# Reading mutations in a minibinder for an ArsR/SmtB transcription factor

The target, an ArsR/SmtB family transcription factor from Mycobacteriales: MDTPRSSVFDALADPTRREILLVLSVGELSVGDIADHISGLGRTTISSHLRILRMAGLVKERREGRYRRYSVDPAPALQLVEFMTHVYKDSLQELTAAAVPAEADREAGSQAV

The starting 63-residue minibinder: SEEARRKIIKEKIPETVKKIVEILKQIQEAEDEEDKDEEKIEDLKTELALEVLKLIIYIMDLQ

Predicted complex (target, then binder):
């Protein structure tokens, strides 16, 4: 039952790959930059994880001279977001409306003055 | 310390959920506009996707 593309969840199952993604979440980094943020992890190991993440569609690679830069690819999570918004749009509208309780908040706030 | 790490992650989850809800409201408001801005909506969806990925990672890190 293997899909042609390793599932996103298989790629996320490794805690080191999850940490690499969190480090990359703030910006585009080289392998050396990533290694500087994760102690005890060598460049060869990071490169192997980045290959797995890239094959899963979670990371993008951009060539910069002799070096490569890596960033998070939001495409897999975007597919989930589009699924959620398509299938649950009425429920999401009720949730977001409840999260802005303007009438209840106004009643409580008018007493504070 | 594993205890300190888990505590930090537990604090990150509510912050990420709050951000996700805020972005969902912004998307709904932008889609409801008469002259809706498709580029703005796509940018908001991309931001939402990154926060959702972070939430998944934080939850898996607590397992």
């Amino acid at each position: 039952m293997d899909t042609p593309r390793s599932s996103v969840f298989d790629a996320l199952a490794d805690p080191t790959r999850r940490e690499i993604l969190l480090v990359l979440s703030v910006g585009e980094l080289s392998v050396g930059d990533i290694a500087d943020h994760i102690s005890g992890l060598g460049r060869t190991t990071i490169s192997s994880h980045l290959r797995i993440l890239r094959m899963a569609g979670l990371v993008k690679e951009r060539r910069e001279g002799r070096y490569r830069r890596y960033s998070v690819d939001p495409a897999p999570a975007l597919q989930l977001v589009e699924f959620m918004t398509h299938v649950y749009k009425d429920s999401l509208q009720e949730l977001t409306a409840a999260a802005v309780p303007a009438e209840a908040d106004r009643e409580a706030g008018s007493q504070a003055v | 310390s594993e205890e300190a790490r888990r505590k930090i992650i537990k604090e990150k989850i509510p912050e990420t959920v709050k951000k996700i809800v805020e972005i969902l409201k912004q998307i709904q408001e932008a889609e409801d506009e008469e002259d809706k801005d498709e580029e703005k909506i796509e940018d908001l969806k991309t931001e939402l996707a990154l926060e959702v990925l972070k939430l998944i990672i934080y939850i898996m890190d607590l397992q």

The binder's second helix lies along a largely hydrophobic target surface that includes L12, L21, L22, L58, V72, P74, A77, L78 and V81, with charged R18 and E82 on either side. Its first helix touches target T96.

All structures and binding changes here are computed by a model, not measured. Each variant is built on, and compared with, the best design so far, called the parent.

## I56V+D61F

Binder I56 grazes target L12 and L80, while binder D61 forms a salt bridge with target R18. What's the verdict on I56V+D61F?

Prediction: strongly unfavourable, with much weaker binding. The model cannot place this binder with confidence. Phenylalanine cannot pair with arginine's charge as aspartate does, which may explain the loss, although the shorter valine could contribute.

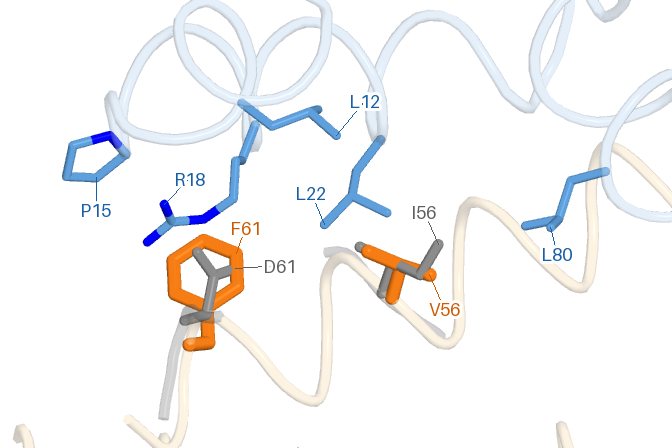
D61F and I56V near target L12, R18 and L80, with old side chains gray, new ones orange and target residues blue. Each close-up shows one of several predicted models, with close polar atoms joined by dashes; some don't hold up in repeat predictions, and the text doesn't count them.

## V21Q+T46N

Binder V21 brushes target T96 and A99, and binder T46 lightly touches target P74 and L78. How does V21Q+T46N change affinity?

Prediction: it probably rises. N46 rests against target P74, while Q21 only skims A99. Binder L50 also gains target S25, and binder I56 gains target M84. The helix may sit more snugly, though neither mutation can be credited alone. This variant becomes the parent.

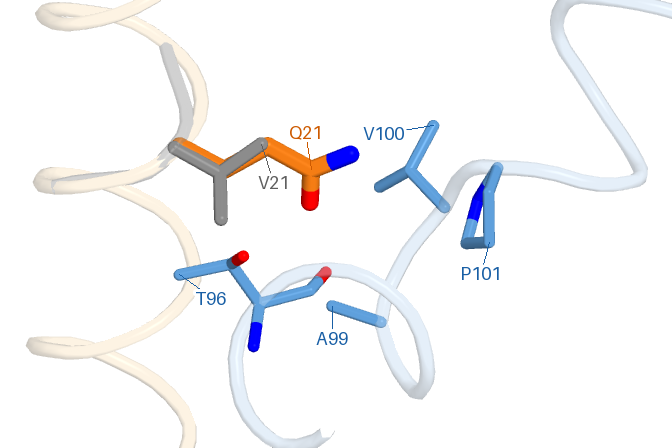
V21Q near target T96 and A99, with the old binder laid onto the new pose.

## N46T+I57V

Binder N46 lies against target P74, and binder I57 against target R18, L21 and L22. Assume N46T+I57V were introduced. Is binding expected to drop?

Prediction: yes, it drops. T46 keeps P74, but V57, one carbon shorter than isoleucine, loses L21. The binder shifts, gives up its new S25 and M84 contacts, and brings its E42 near the like-charged target E82. Poorer packing and repulsion may outweigh the first helix's added contacts with target T96 and V100.

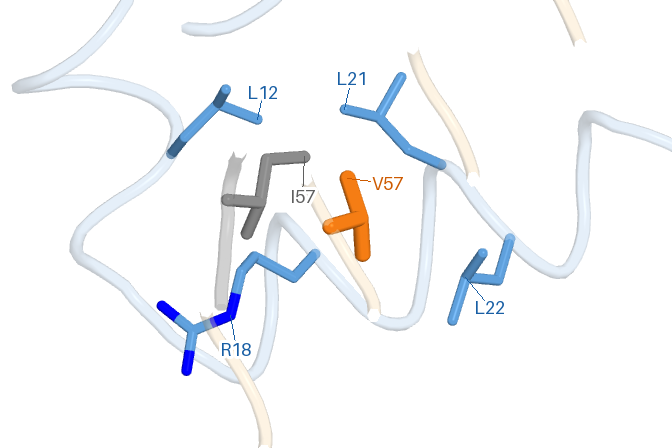
I57V beside target L12, R18, L21 and L22.

## I56R+Y58R

Binder I56 meets target L80 and M84, and binder Y58 covers target L22. Does I56R+Y58R disrupt association?

Prediction: yes, severely. No reliable arrangement of the complex emerges. Both mutations put a positive charge where hydrophobic target side chains lie, and stripping water from such a charge without supplying a partner is likely costly.

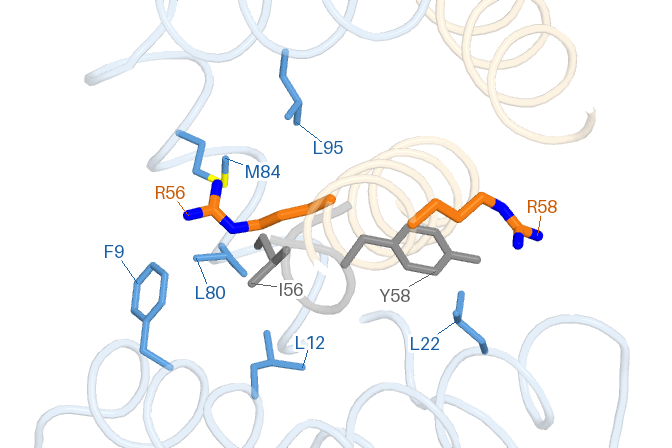
I56R and Y58R with target L12, L22, L80 and M84.

## K54M+M60Y

Binder K54 lies along target L22 and S25, and binder M60 contacts target L12 and R18. What's the verdict on K54M+M60Y?

Prediction: very unfavourable for binding. M54 keeps only S25, while Y60 adds target A13 to the old contacts. The pose moves, and binder I56 leaves target M84. The rigid ring may fit less well than flexible methionine, or lysine's packing against L22 may be missed.

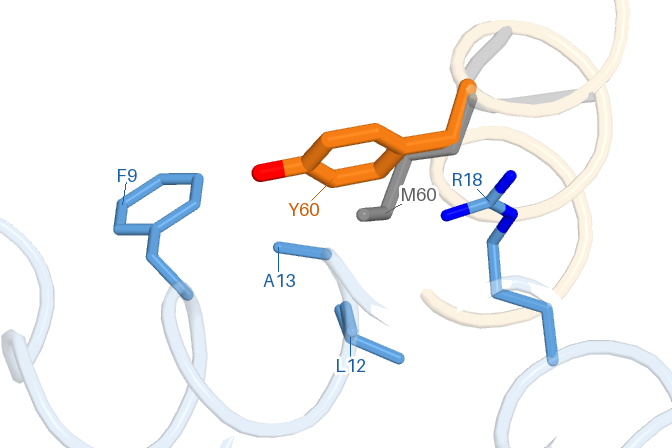
M60Y near target L12, A13 and R18, with the old binder superimposed on the new pose.

## L50I

Binder L50 sits against target S25 and V72. How does L50I change affinity?

Prediction: it probably increases. I50 touches the same two residues, while the binder shifts and its I56 loses target M84, so the contacts alone do not explain the gain. Isoleucine branches closer to the backbone than leucine, and that shape may suit this spot better. L50I joins the parent.

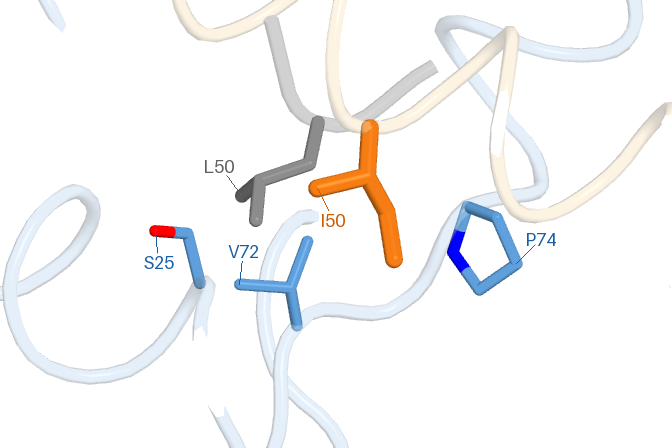
L50I beside target S25, V72 and P74.

## L48H+Y58V

Binder L48 rests on target V81, and binder Y58 on target L22. Suppose L48H+Y58V were introduced. Should binding drop?

Prediction: yes, sharply. H48 leaves V81 and only grazes target V113, while V58 has no lasting partner. The binder moves, its L53 loses target L58, and new contacts form with target L95, A112 and V113. These apparently cannot replace the hydrophobic packing lost to a more polar residue and a smaller one.

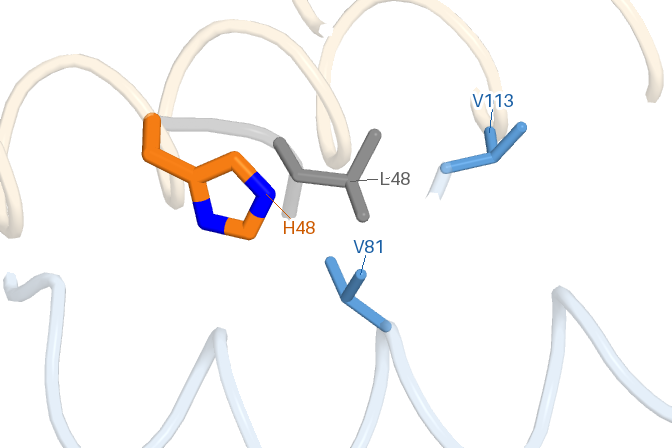
L48H with target V81 and V113.

## L53F

Binder L53 nestles against target L58. Does L53F disrupt association?

Prediction: yes, badly. F53 reaches target L12, L21, A77 and L80 as well as L58, but the pose changes and binder L48 comes off target V81. The ring is probably too bulky and displaces the helix. Touching more residues need not mean fitting better.

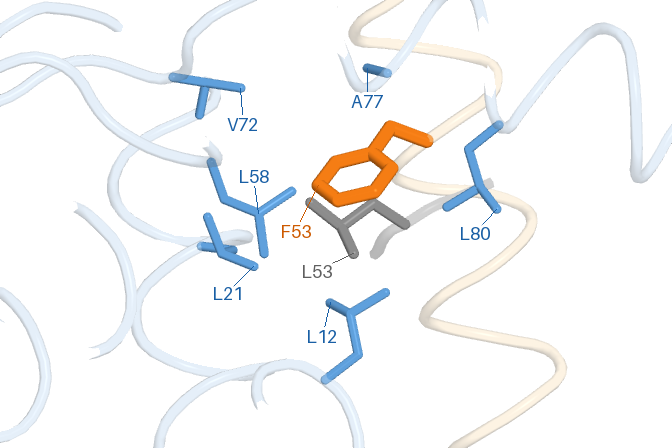
L53F among target L12, L21, L58, A77 and L80.

## Q21I+I50L

Binder Q21 has no persistent target contact in this parent, while binder I50 meets target S25 and V72. What's the verdict on Q21I+I50L?

Prediction: unfavourable, with weaker binding. I21 settles against target T96 and A99, and L50 keeps both partners. Undoing the helpful L50I mutation plausibly accounts for some of the loss, but this pair cannot reveal the share of position 21.

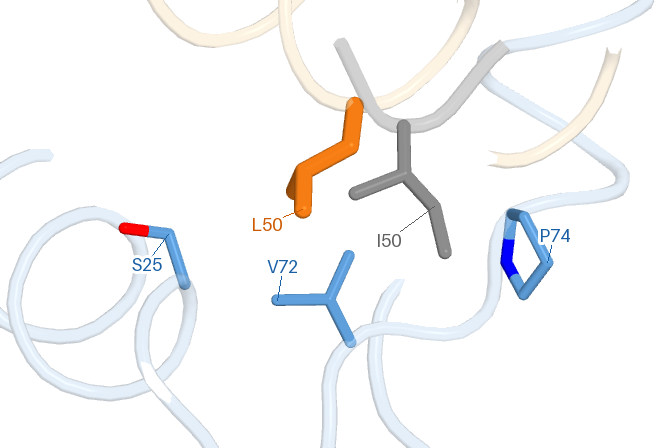
I50L next to target S25, V72 and P74.

## A49M+I57L

Binder A49 fits against target P74, A77 and L78, and binder I57 against target R18, L21 and L22. How does A49M+I57L change affinity?

Prediction: it probably falls a long way. The model finds no dependable binding pose. Alanine lets the helix approach the target closely, so methionine may have no room there. Leucine's different branching at 57 could also spoil the fit.

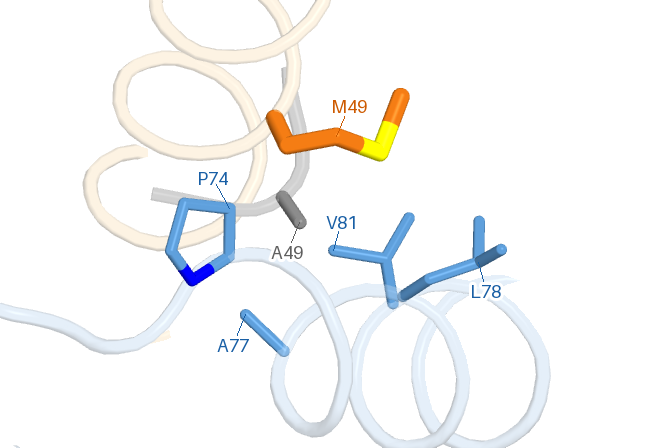
A49M facing target P74, A77, L78 and V81.

## Q21I

Binder Q21 makes no consistent contact with the target. Assume Q21I were introduced alone. Is binding expected to drop?

Prediction: yes, it declines. I21 merely brushes target A99, which does little to explain the result. A polar side chain may suit this peripheral position better than a hydrophobic one, consistent with both earlier variants that changed it.

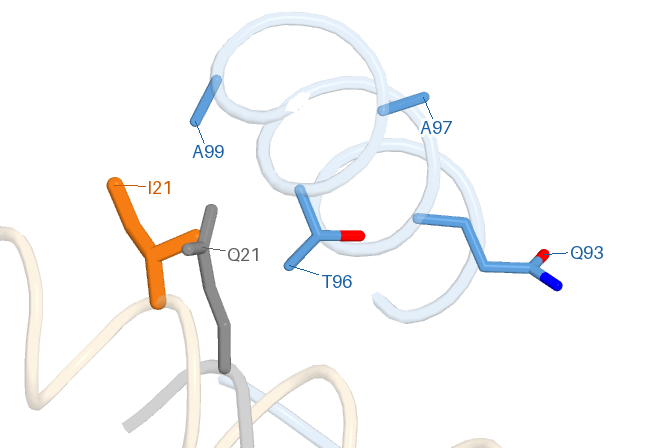
Q21I near target T96 and A99.

## K19E+I20M

Neither K19 nor I20, in the binder's first helix, stays in contact with the target. Does K19E+I20M disrupt association?

Prediction: no, association is promoted. E19 remains out of contact, and M20 lightly touches target M84. Binder L24 now packs against M84 too, and binder V52 against target A77. Flexible methionine may help the first helix settle, though the charge reversal could also matter. Both mutations pass into the parent.

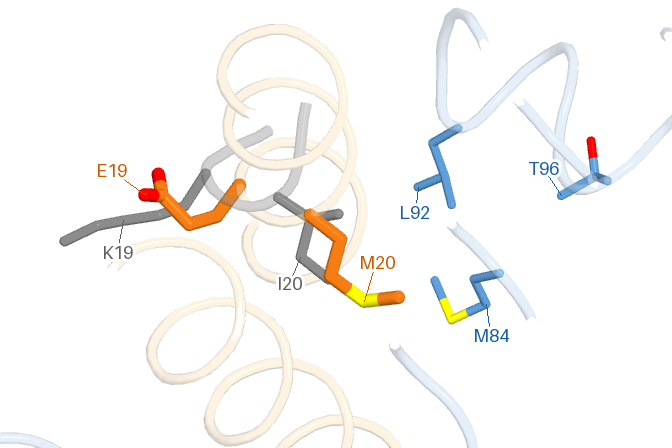
I20M and K19E with target M84, L92 and T96.

## V17Y+M20W

Binder V17 has no regular target partner, and binder M20 skims target M84. What's the verdict on V17Y+M20W?

Prediction: unfavourable, as binding weakens. Both rings reach target L92, and Y17 also meets T96. The binder shifts and gains contacts along its second helix, but its L24 loses target M84, and its K45 loses both packing on target V81 and a salt bridge with target E82. The bulky rings seem to draw it into a poorer position.

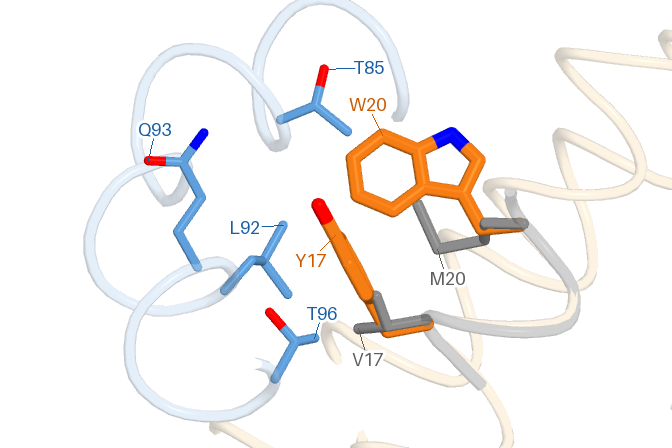
V17Y and M20W near target L92 and T96, with the old binder overlaid on the new pose.

## N46K+L53D

Binder N46 touches target P74, and binder L53 touches target L58. How does N46K+L53D change affinity?

Prediction: it probably drops steeply. The complex has no trustworthy modelled pose. Aspartate at 53 would bury a negative charge among hydrophobic target residues, making it the likelier cause, though lysine's effect is not separated out.

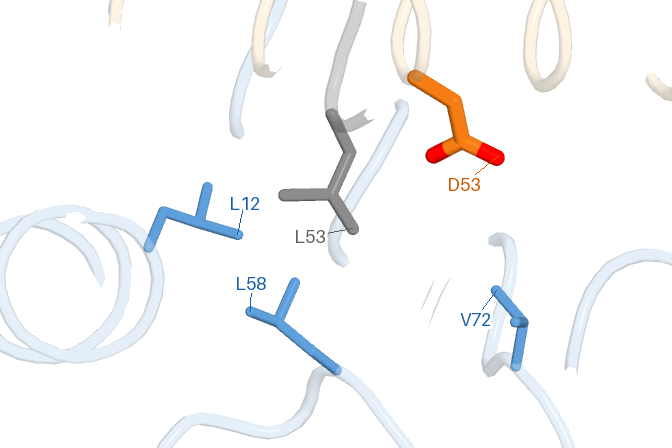
L53D with target L12, L58 and V72.

## I57V+Y58L

Binder I57 now contacts target L12, R18, L21 and L22, and binder Y58 also lies on L22. Suppose I57V+Y58L were introduced. Should binding drop?

Prediction: yes, by a wide margin. V57 loses L12 and L21, while L58 of the binder still reaches target L22. Both replacements are hydrophobic but smaller, so they probably leave this patch underfilled.

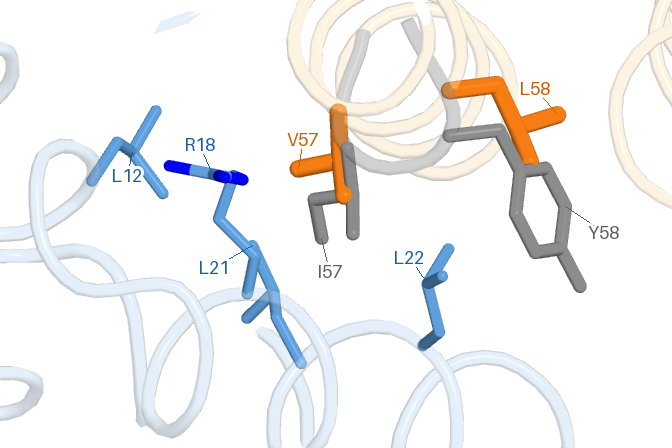
I57V and Y58L against target L12, R18, L21 and L22.

## V17W+Y58M

Binder V17 sits clear of the target, while binder Y58 rests on target L22. Does V17W+Y58M disrupt association?

Prediction: yes, greatly. W17 packs against target L92 and T96, but M58 holds no contact. The binder moves, gaining target V81, L95 and A99 through other residues. As with V17Y+M20W, binder L24 loses target M84, and binder K45 loses target V81 and E82. A ring at 17 may favor this poorer pose, with the missing tyrosine adding to the cost.

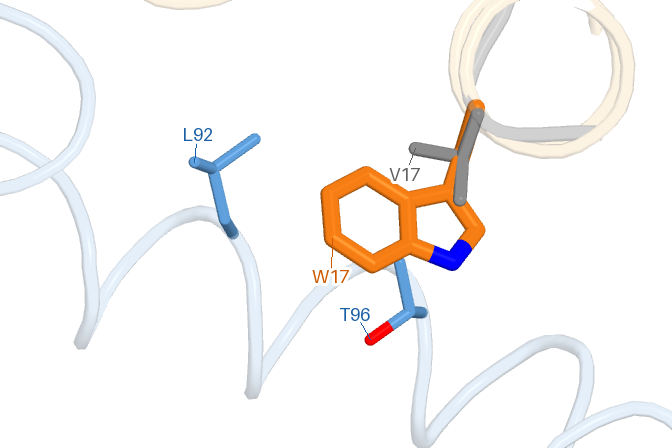
V17W near target L92 and T96, with the old binder placed on the new pose.

## What this target wants from a binder

The best design carries K19E+I20M+V21Q+T46N+L50I. Its interface is modelled with confidence, and it is predicted to bind far better than the starting design.

Its sequence: SEEARRKIIKEKIPETVKEMQEILKQIQEAEDEEDKDEEKIEDLKNELAIEVLKLIIYIMDLQ

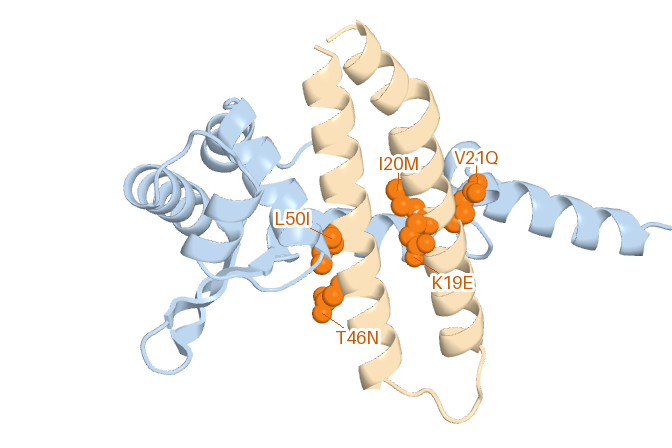
The final complex, with the target pale blue, the binder pale orange and side chains that differ from the start as orange spheres.

The predictions favor a closely fitted, mostly hydrophobic second helix. That means a small residue at binder 49 against target P74, A77 and L78, isoleucine at 50 against S25 and V72, and leucines at 48 and 53 against V81 and L58 respectively. Binder I57 spans target L12, R18, L21 and L22, flanked by K54 and Y58 on L22 and by M60 on L12 and R18. Every variant that replaces I57 or Y58 fares worse, though each carries a second mutation.

At the edges, the favored design pairs binder D61 with target R18 and binder K45 with target E82, and sets N46 against target P74. In the first helix, binder L24 covers target M84, L92 and L95, binder I27 meets target T85, and polar glutamine is preferred to isoleucine at 21.

The predictions argue against charges at binder 53 or 56, extra bulk at 49 or 53, smaller side chains at 57 or 58, and large rings at 17 or 20. Of these, only the bulk at 53 is tested alone. Added contacts repeatedly fail to help when they come at the expense of the existing fit.